# Designing a helical minibinder against a hemerythrin HHE domain

How does a small protein hold on to a surface that is greasy in one place and strongly positive in the next? That is the problem posed by this site on the hemerythrin HHE cation binding domain protein from Intrasporangium. A short loop leads into a helix whose exposed face starts with small and oily side chains, then turns basic. A binder needs oily groups for the first part, acids for the second, and few mismatches between them. Structures and outcomes alike are computed estimates of interface quality, and no experiment supports them.

Target sequence: METRVATLHEIRATLHAEHEHLWRLIGAVRHAQGEDRRAELAALLRYLAVHEAAEEVAMHNAWVTDSTRERLDEEREIADVIERLVHAYALRGSVPEPDVPTSTDSDDEFLVILDQLERSLRDHSEAEENEEAPILAAELSPEQLGDLLRLLLMVREMAGDAASPVAGESFATMRLAAQREFKAAQRQVR

Starting binder, 66 residues: EKKYNLSKEAREQTKKVLKGAQEAKAQFDKIAAIAKKAGDDPATYAALEVLDGLDDIIYNSETLLA

In silico complex, binder last:
Amino acid sequence: METRVATLHEIRATLHAEHEHLWRLIGAVRHAQGEDRRAELAALLRYLAVHEAAEEVAMHNAWVTDSTRERLDEEREIADVIERLVHAYALRGSVPEPDVPTSTDSDDEFLVILDQLERSLRDHSEAEENEEAPILAAELSPEQLGDLLRLLLMVREMAGDAASPVAGESFATMRLAAQREFKAAQRQVR
Amino acid sequence: EKKYNLSKEAREQTKKVLKGAQEAKAQFDKIAAIAKKAGDDPATYAALEVLDGLDDIIYNSETLLA
């Protein structure tokens, strides 16, 4: 029979795996060029929107603590960085791409903002795995922890529907749509 | 299973709220779908915000009536 420690381990392992996938998607954006970068950015933002929506529904709103409030504040700041990232990318699309190869290696405004996003996400993710998850494991019932884990496990399948081509859909819209799906799933369970 | 001790009058008002919210949700589902198909992201987002609120009203109304 699973204990609180065993359930905490599963939650942390799931979060860690999802965060490792997130780092791979960021790397794919950083190393891609031309239209491949546009596709990789769309994939990153879709995954991130689904991932953050799951965390908000399953974790950040599961128990009101200083830790969960800090995570919500961080997500708002991250959303601002994402808007800046998307804006910087769009400005590149409005100007002819330079023929100079060094633009792929250099301090492009987009890449500077991407680095900022990664740093913010890594700090946020570390706090989730090492601070928030242990607090929730101590405060929530075994049933609540099981529900939390179940919602986190849905992230990959929900985000994996990459065949849904919604041109121009913002990060905020994708996140809100995903949030509604996770809330519905949470409310149907037992 | 949790149950509330609502008066008959409070239950009747809650049922009216639930019915109205369900009807509004059906209409906003259509609005969101139309906006999304049109590529109108601000309208899509606004409709989703309304739907999110209606989802909460429906869920909490059902909980009160359980």
């Amino acid at each position: 029979m699973e204990t609180r420690v065993a359930t905490l381990h599963e939650i942390r392992a799931t979060l860690h795996a999802e965060h490792e996938h997130l780092w791979r998607l960021i790397g794919a954006v950083r190393h891609a060029q031309g239209e491949d970068r546009r596709a990789e950015l769309a994939a990153l933002l879709r995954y991130l929107a689904v991932h953050e929506a799951a965390e908000e529904v399953a974790m950040h709103n599961a128990w009101v603590t200083d830790s969960t409030r800090e995570r919500l504040d961080e997500e708002r700041e991250i959303a601002d960085v994402i808007e800046r990232l998307v804006h910087a990318y769009a400005l590149r699309g409005s100007v002819p791409e330079p023929d100079v190869p060094t633009s792929t290696d250099s301090d492009d405004e987009f890449l500077v903002i991407l680095d900022q996003l990664e740093r913010s996400l890594r700090d946020h993710s570390e706090a989730e795995e090492n601070e928030e998850a242990p607090i929730l494991a101590a405060e929530l019932s075994p049933e609540q922890l099981g529900d939390l884990l179940r919602l986190l496990l849905m992230v990959r399948e929900m985000a994996g529907d990459a065949a849904s081509p919604v041109a121009g859909e913002s990060f905020a819209t994708m996140r809100l749509a995903a949030q509604r799906e996770f809330k519905a799933a949470q409310r149907q369970v037992r | 299973e949790k149950k509330y001790n609502l008066s008959k009058e409070a239950r009747e008002q809650t049922k009216k709220v639930l019915k109205g919210a369900q009807e509004a949700k059906a209409q906003f589902d259509k609005i969101a779908a139309i906006a999304k198909k049109a590529g109108d992201d601000p309208a899509t987002y606004a409709a989703l915000e309304v739907l999110d609120g209606l989802d909460d009203i429906i869920y909490n109304s059902e909980t009160l009536l359980a």

The binder meets the target mostly through its second helix. Its Asp41 sits at the target loop of Gly168, Glu169 and Ser170. Tyr45 and Leu48 lie over the target's Ala172, Thr173, Leu176 and Ala177. Further along, the binder's Asp52, Asp55 and Asp56 face the target's Arg180, Lys183 and Arg187, and Tyr59 covers Arg187. Each mutant below is compared with the running best, which at first is the starting binder.

## 1. Leucine 51 and aspartate 55

What happens when leucine 51 to phenylalanine is combined with aspartate 55 to asparagine? Both binder residues sit in helix 2 and meet the target's Arg180: Leu51 by contact, Asp55 through a salt bridge.

Result: The mutant is predicted to bind far worse, and the running best stays as it was. The model finds no reliable placement, so new contacts cannot be read. Asparagine has no charge to offer Arg180, which probably hurts, but the two replacements cannot be judged separately.

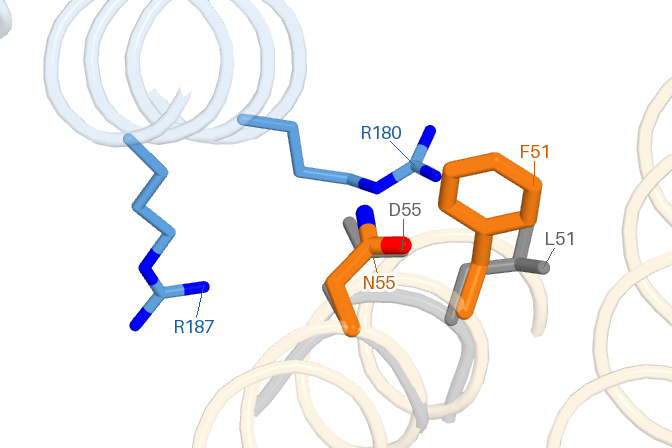
Close-up of leucine 51 to phenylalanine and aspartate 55 to asparagine, laid onto the earlier design's pose, with the old side chains gray, the new ones orange, and the target's Arg180 and Arg187 blue. Throughout, dashed lines are the polar contacts of just the one model drawn; the description keeps to bonds found in a majority of the models.

## 2. Aspartate 55 and aspartate 56

Can two neighboring acids be altered together, aspartate 55 to glutamate and aspartate 56 to asparagine? Binder Asp55 forms a salt bridge with the target's Arg180, while Asp56 forms salt bridges with Lys183 and Arg187.

Result: Predicted affinity is essentially unchanged, and the replacements are not carried forward. Glu55 keeps the salt bridge to Arg180, and Asn56 keeps only a hydrogen bond to Arg187. Binder Leu48 also gains contact with Arg180, while Asp52 loses Leu176. The retained charge at position 55 may help offset the one lost at 56.

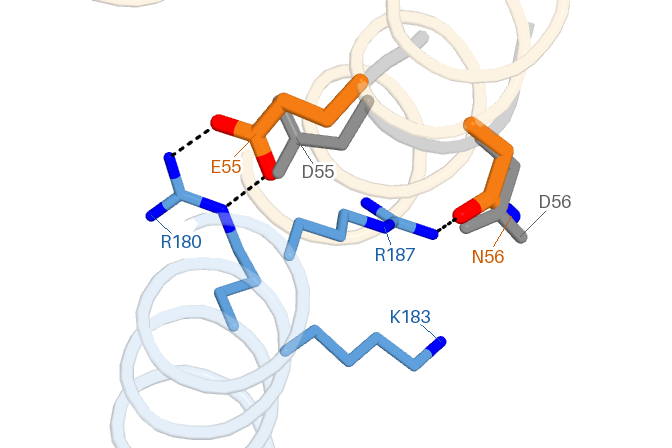
Close-up of aspartate 55 to glutamate and aspartate 56 to asparagine, with the target's Arg180, Lys183 and Arg187.

## 3. Leucine 48 to aspartate

Would an acid serve at position 48, in the middle of helix 2? Here leucine 48 to aspartate is the only replacement. The leucine rests against the target's Leu176 and Ala177.

Result: This mutant is predicted to diminish binding severely, so the running best is kept. No dependable pose emerges. The likely reason is that a charged group is a poor partner for the oily Leu176 and Ala177.

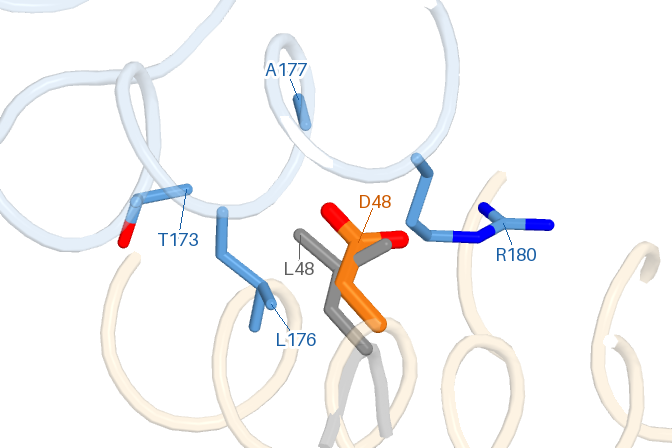
Close-up of leucine 48 to aspartate, with the target's Thr173, Leu176, Ala177 and Arg180.

## 4. Aspartate 41 to lysine

What if the charge at the start of helix 2 is reversed, aspartate 41 to lysine? Binder Asp41 touches the target's Glu169 and Ser170, and hydrogen-bonds to Ser170, including its backbone, and to Thr173.

Result: Predicted affinity is far lower, and the replacement is dropped. The model no longer places the binder with any confidence. Lysine's positive charge probably cannot stand in for the acid's hydrogen bonding here.

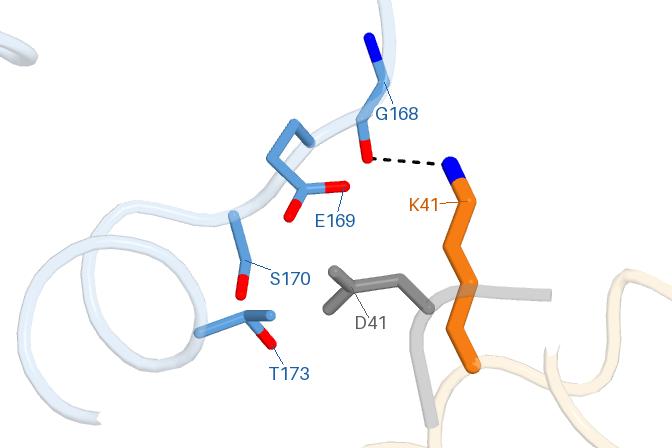
Close-up of aspartate 41 to lysine, with the target's Gly168, Glu169, Ser170 and Thr173.

## 5. Glutamate 49 and aspartate 52

Do aromatic rings suit this stretch of helix 2? The mutant joins glutamate 49 to tryptophan with aspartate 52 to tyrosine. Binder Glu49 lies against the target's Leu176. Asp52 touches Leu176 and Arg180 and forms a salt bridge with Lys183.

Result: The pair is predicted to bind worse, and the running best stands. Trp49 still meets Leu176, and Tyr52 now meets Gln179 and Arg180. Binder Asp29 gains a salt bridge with Arg180, but Asp56 loses its own with Lys183. With Asp52 gone too, Lys183 is left without either acidic partner, a plausible cause. Neither replacement can be blamed alone.

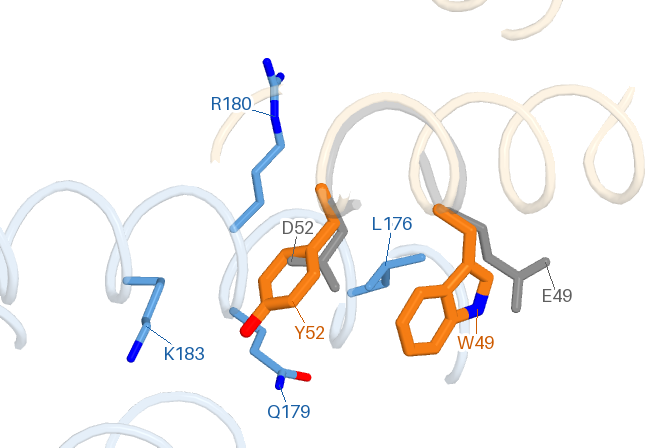
Close-up of glutamate 49 to tryptophan and aspartate 52 to tyrosine, with the target's Leu176, Gln179, Arg180 and Lys183.

## 6. Leucine 48 to phenylalanine

Could a larger oily side chain do more at position 48? The replacement is leucine 48 to phenylalanine, at the spot where the binder's leucine covers the target's Leu176 and Ala177.

Result: The mutant is predicted to bind worse and is set aside. Phe48 keeps both contacts and adds Thr173, so contact alone does not account for the drop. The ring may simply be too bulky for the space.

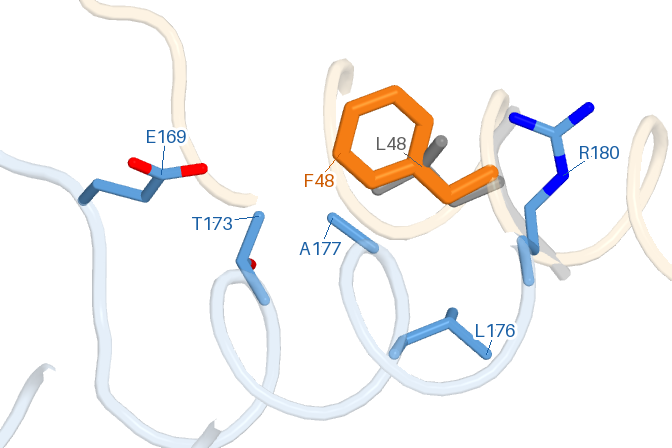
Close-up of leucine 48 to phenylalanine, with the target's Glu169, Thr173, Leu176, Ala177 and Arg180.

## 7. Tyrosine 59 to glutamate

Does another acid help near the far end of helix 2? Tyrosine 59 to glutamate tests this. The binder's tyrosine lies against the target's Arg187.

Result: Predicted affinity is lower, and Tyr59 stays. Glu59 still touches Arg187 and forms a salt bridge with it, but binder Asp56 loses its salt bridge with Lys183. One likely reading is that the new charge pair does not make up for the lost aromatic surface and the lost partner of Lys183.

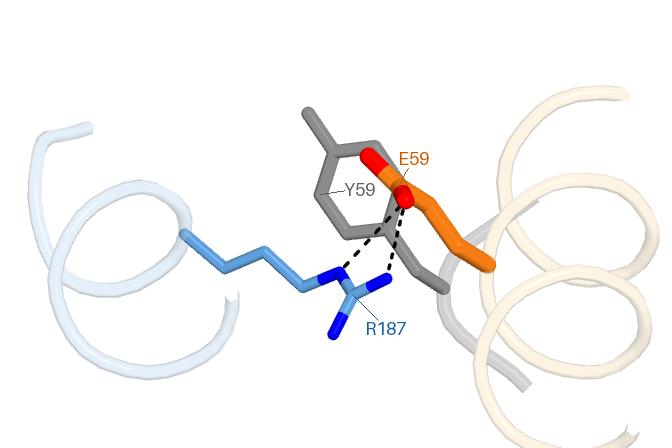
Close-up of tyrosine 59 to glutamate, with the target's Arg187.

## 8. Glycine 53 to lysine

Can a residue that does not touch the target matter? Glycine 53 to lysine changes a helix 2 position with no steady contact across the interface.

Result: The mutant is predicted to bind better and becomes the running best, so Lys53 is carried forward. Lysine makes no steady target contact either, so the contacts do not explain the gain. Glycine tends to loosen helices, and a firmer helix 2 is one possibility.

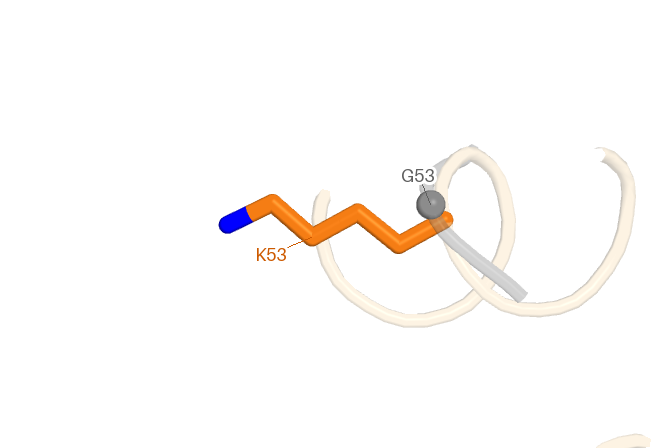
Close-up of glycine 53 to lysine; no target residue is close enough to be drawn.

## 9. Leucine 48 to histidine

With Lys53 in place, could position 48 use a ring that is also polar? The replacement is leucine 48 to histidine, where the binder's leucine lies against the target's Leu176 and Ala177.

Result: This replacement is predicted to diminish binding, and the running best keeps its leucine. His48 holds both contacts and adds a hydrogen bond to Arg180. That bond probably does not repay the cost of putting a polar group against an oily patch.

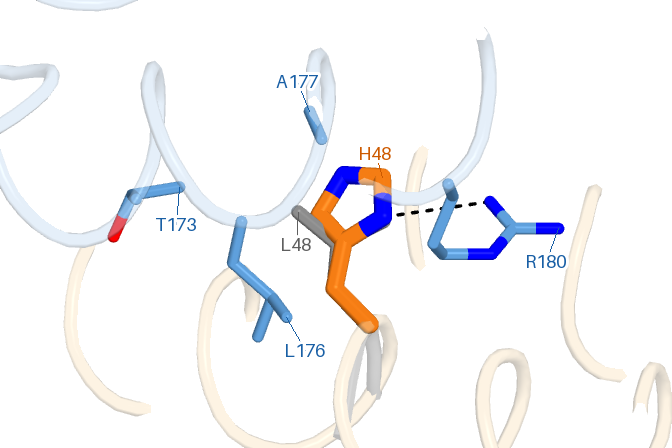
Close-up of leucine 48 to histidine, with the target's Thr173, Leu176, Ala177 and Arg180.

## 10. Leucine 48 to tryptophan

How does the largest aromatic side chain fare at the same place? This mutant carries leucine 48 to tryptophan, again replacing the binder's contacts with the target's Leu176 and Ala177.

Result: Predicted affinity falls a long way, and the replacement is rejected. The binder has no trustworthy placement in the model. Size is the likely obstacle, since tryptophan is oily enough but much larger than leucine.

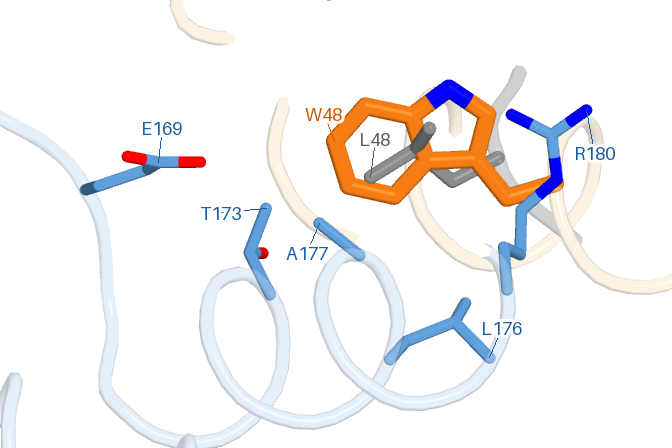
Close-up of leucine 48 to tryptophan, with the target's Glu169, Thr173, Leu176, Ala177 and Arg180.

## 11. Aspartate 41 to tyrosine

Could an uncharged side chain that still hydrogen-bonds work at position 41? The replacement is aspartate 41 to tyrosine. Binder Asp41 touches the target's Glu169 and Ser170 and hydrogen-bonds to Ser170 and Thr173.

Result: The mutant is predicted to bind far worse, so Asp41 remains. Tyr41 hydrogen-bonds to the backbone of the target's Ala167 and lies against Gly168 and Glu169. Nearby, binder Thr44 loses Thr173 and Leu48 loses Ala177. The bulkier side chain probably disturbs its neighbors as well as giving up the acid's own bonds.

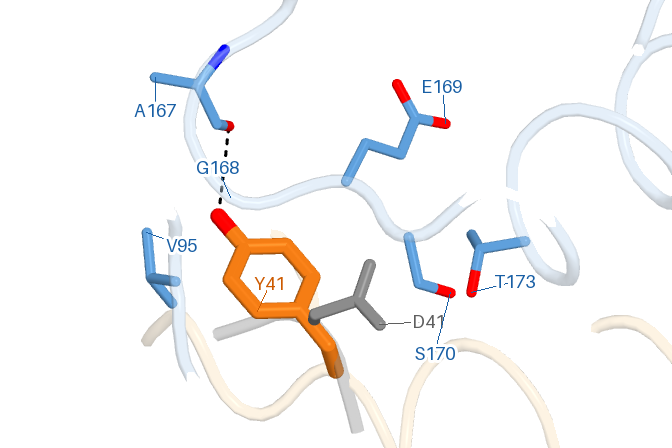
Close-up of aspartate 41 to tyrosine, with the target's Val95, Ala167, Gly168, Glu169, Ser170 and Thr173.

## 12. Glutamate 1 to aspartate

Does the chain's first residue count for much? Glutamate 1 to aspartate keeps the charge but shortens the side chain. The binder's Glu1, in a loop, has only a marginal contact with the target's Arg190.

Result: Predicted affinity stays about the same, and the running best is unchanged. Asp1 has no steady contact with the target. So little was touching before that a small effect is unsurprising.

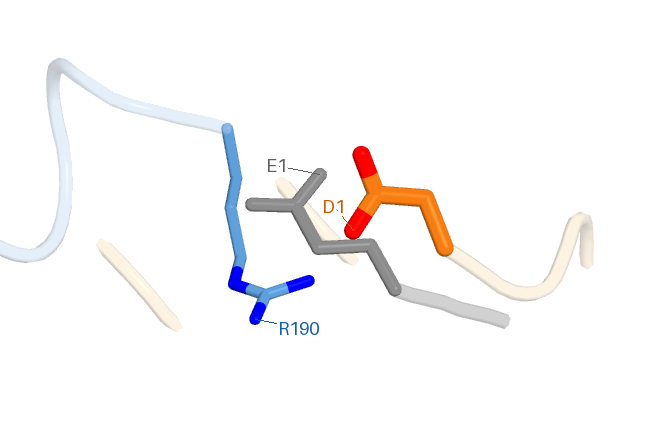
Close-up of glutamate 1 to aspartate, with the target's Arg190.

## 13. Tyrosine 45 and aspartate 55

What do tyrosine 45 to leucine and aspartate 55 to glutamate do together? Binder Tyr45 covers the target's Ala172, Thr173 and Leu176, and Asp55 forms a salt bridge with Arg180.

Result: The pair is predicted to boost binding and becomes the running best, so Leu45 and Glu55 join Lys53. Leu45 keeps Ala172 and Leu176 but gives up Thr173, and Glu55 keeps its salt bridge. Binder Leu48 gains Arg180, while Thr44 loses Thr173. Leucine may suit the oily residues well, though the gain cannot be assigned to either replacement.

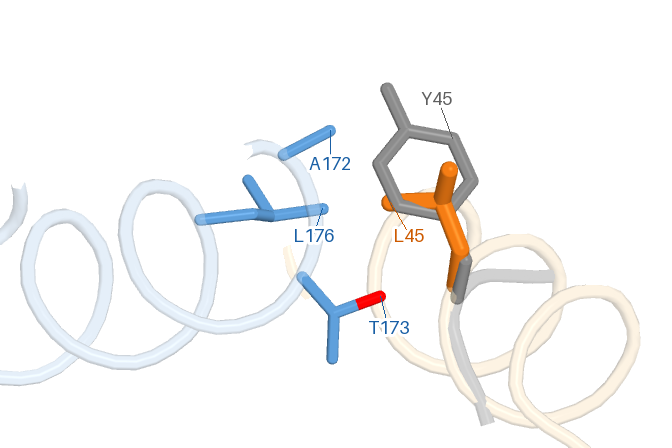
Close-up of tyrosine 45 to leucine, with the target's Ala172, Thr173 and Leu176.

## 14. Alanine 24 to lysine

Is there anything to gain from a positive charge in helix 1? Alanine 24 to lysine changes a binder residue that has no steady contact with the target.

Result: The mutant is predicted to bind about as well as the running best, which is retained. Lys24 makes no steady contact either, in keeping with the flat outcome.

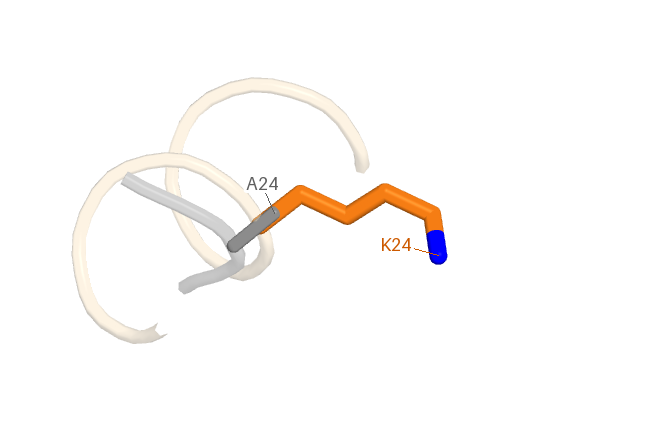
Close-up of alanine 24 to lysine; no target residue is close enough to be drawn.

## 15. Lysine 37 and leucine 45

What if the tyrosine returns at position 45? Leucine 45 to tyrosine is paired here with lysine 37 to glutamine. Binder Leu45 touches the target's Ala172 and Leu176, while Lys37, in helix 1, has no steady target contact.

Result: Predicted affinity is lower, and the running best keeps Lys37 and Leu45. Tyr45 recovers Thr173, as does binder Thr44, and Lys36 reaches Val166. Binder Asp52, however, loses Leu176. More contacts do not bring a better prediction here. The drop hints that leucine is preferred at position 45, but the change at 37 clouds the comparison.

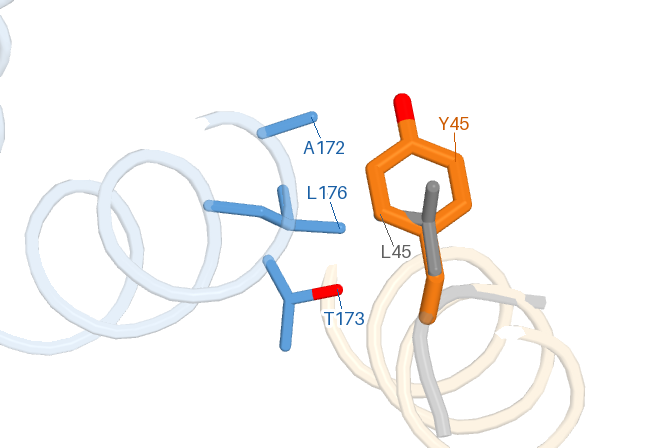
Close-up of leucine 45 to tyrosine, with the target's Ala172, Thr173 and Leu176.

## 16. Alanine 46 to lysine

Will position 46, next to Leu45, accept a long charged side chain? The replacement is alanine 46 to lysine. The binder's alanine has no steady contact with the target.

Result: The mutant is predicted to bind far worse and is not adopted. Lys46 makes no steady target contact, yet the whole pose shifts and binder Leu45 loses the target's Leu176. Lysine's size and charge, in place of a small neutral residue, are the probable cause.

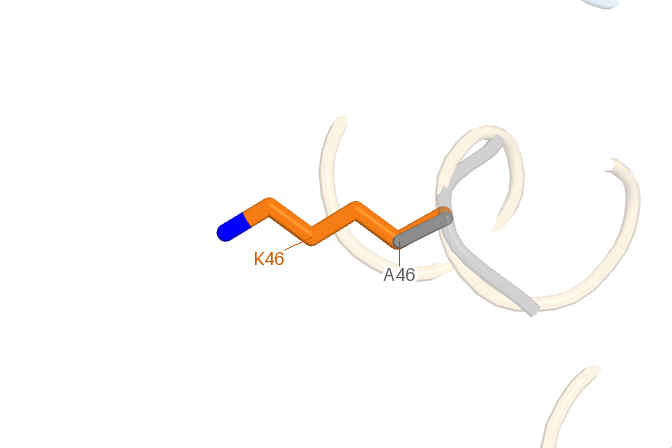
Close-up of alanine 46 to lysine; no target residue is close enough to be drawn.

## 17. Glutamine 27 to glutamate

Would an added negative charge in helix 1 help against a basic target surface? Glutamine 27 to glutamate supplies one, at a binder position with no steady target contact.

Result: This replacement is predicted to diminish binding greatly, and Gln27 stays. Glu27 makes no steady contact. Elsewhere, binder Tyr59 gains the target's Arg190 and Leu48 loses Ala177. Those modest shifts do not explain so large a drop.

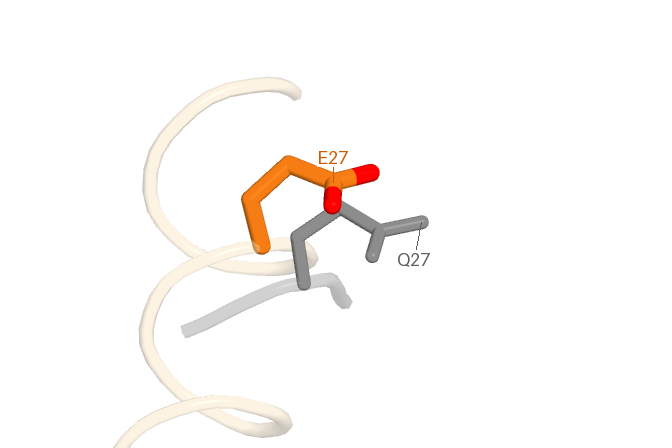
Close-up of glutamine 27 to glutamate; no target residue is close enough to be drawn.

## 18. Aspartate 56 to asparagine

How much does the charge at position 56 matter now that Glu55 is in the running best? Aspartate 56 to asparagine removes it. Binder Asp56 forms salt bridges with the target's Lys183 and Arg187.

Result: Predicted affinity is far lower, and Asp56 is kept. The model offers no reliable pose. Losing the charge that pairs with two basic residues is a likely reason. Yet the same Glu55 and Asn56 pairing was nearly neutral in the starting binder, so the cost seems to depend on the rest of the design.

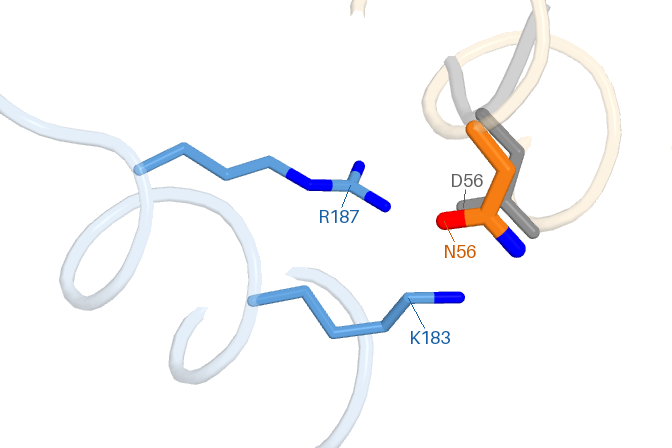
Close-up of aspartate 56 to asparagine, laid onto the earlier design's pose, with the target's Lys183 and Arg187.

## What does this target want from a binder?

The overall best design differs from the starting binder by tyrosine 45 to leucine, glycine 53 to lysine and aspartate 55 to glutamate, and it is predicted to bind better.

Final binder: EKKYNLSKEAREQTKKVLKGAQEAKAQFDKIAAIAKKAGDDPATLAALEVLDKLEDIIYNSETLLA

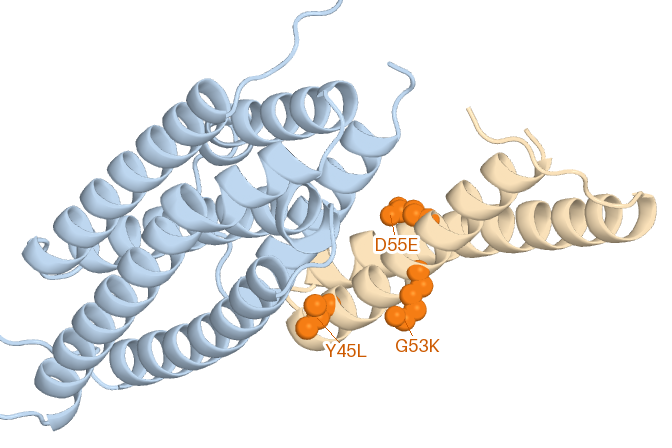
The whole final complex, with the target pale blue, the binder pale orange, and the side chains that differ from the start shown as orange spheres.

The predictions favor a binder helix that changes character along its length, as the target does. At the loop end, they favor aspartate at position 41, which hydrogen-bonds to the target's Ser170 and Thr173; both lysine and tyrosine there are predicted to be far worse.

Over the target's Leu176 and Ala177, they favor a mid-sized oily side chain. Leucine at 48 is preferred to aspartate, histidine, phenylalanine and tryptophan. Leucine also appears to suit position 45, though both tests there came with a second replacement.

Over the target's Arg180, Lys183 and Arg187, they favor acids. Glutamate or aspartate at 55 keeps the salt bridge to Arg180. Aspartate at 56 looks important in the final design, though less clearly so in the starting one. Keeping Glu49 and Asp52 is the safer choice, but those two were only tested together. Leu51 was likewise only changed alongside another residue. At 59, tyrosine over Arg187 is preferred to glutamate, so adding an acid is not always an improvement.

Positions away from the target need care too. Lysine is favored at 53 but strongly disfavored at 46, and glutamate is strongly disfavored at 27, while positions 1 and 24 tolerate the changes tried. The things to avoid are charge or excess bulk against the oily patch, loss of the acids facing the basic residues, and the assumption that one more contact means a better binder.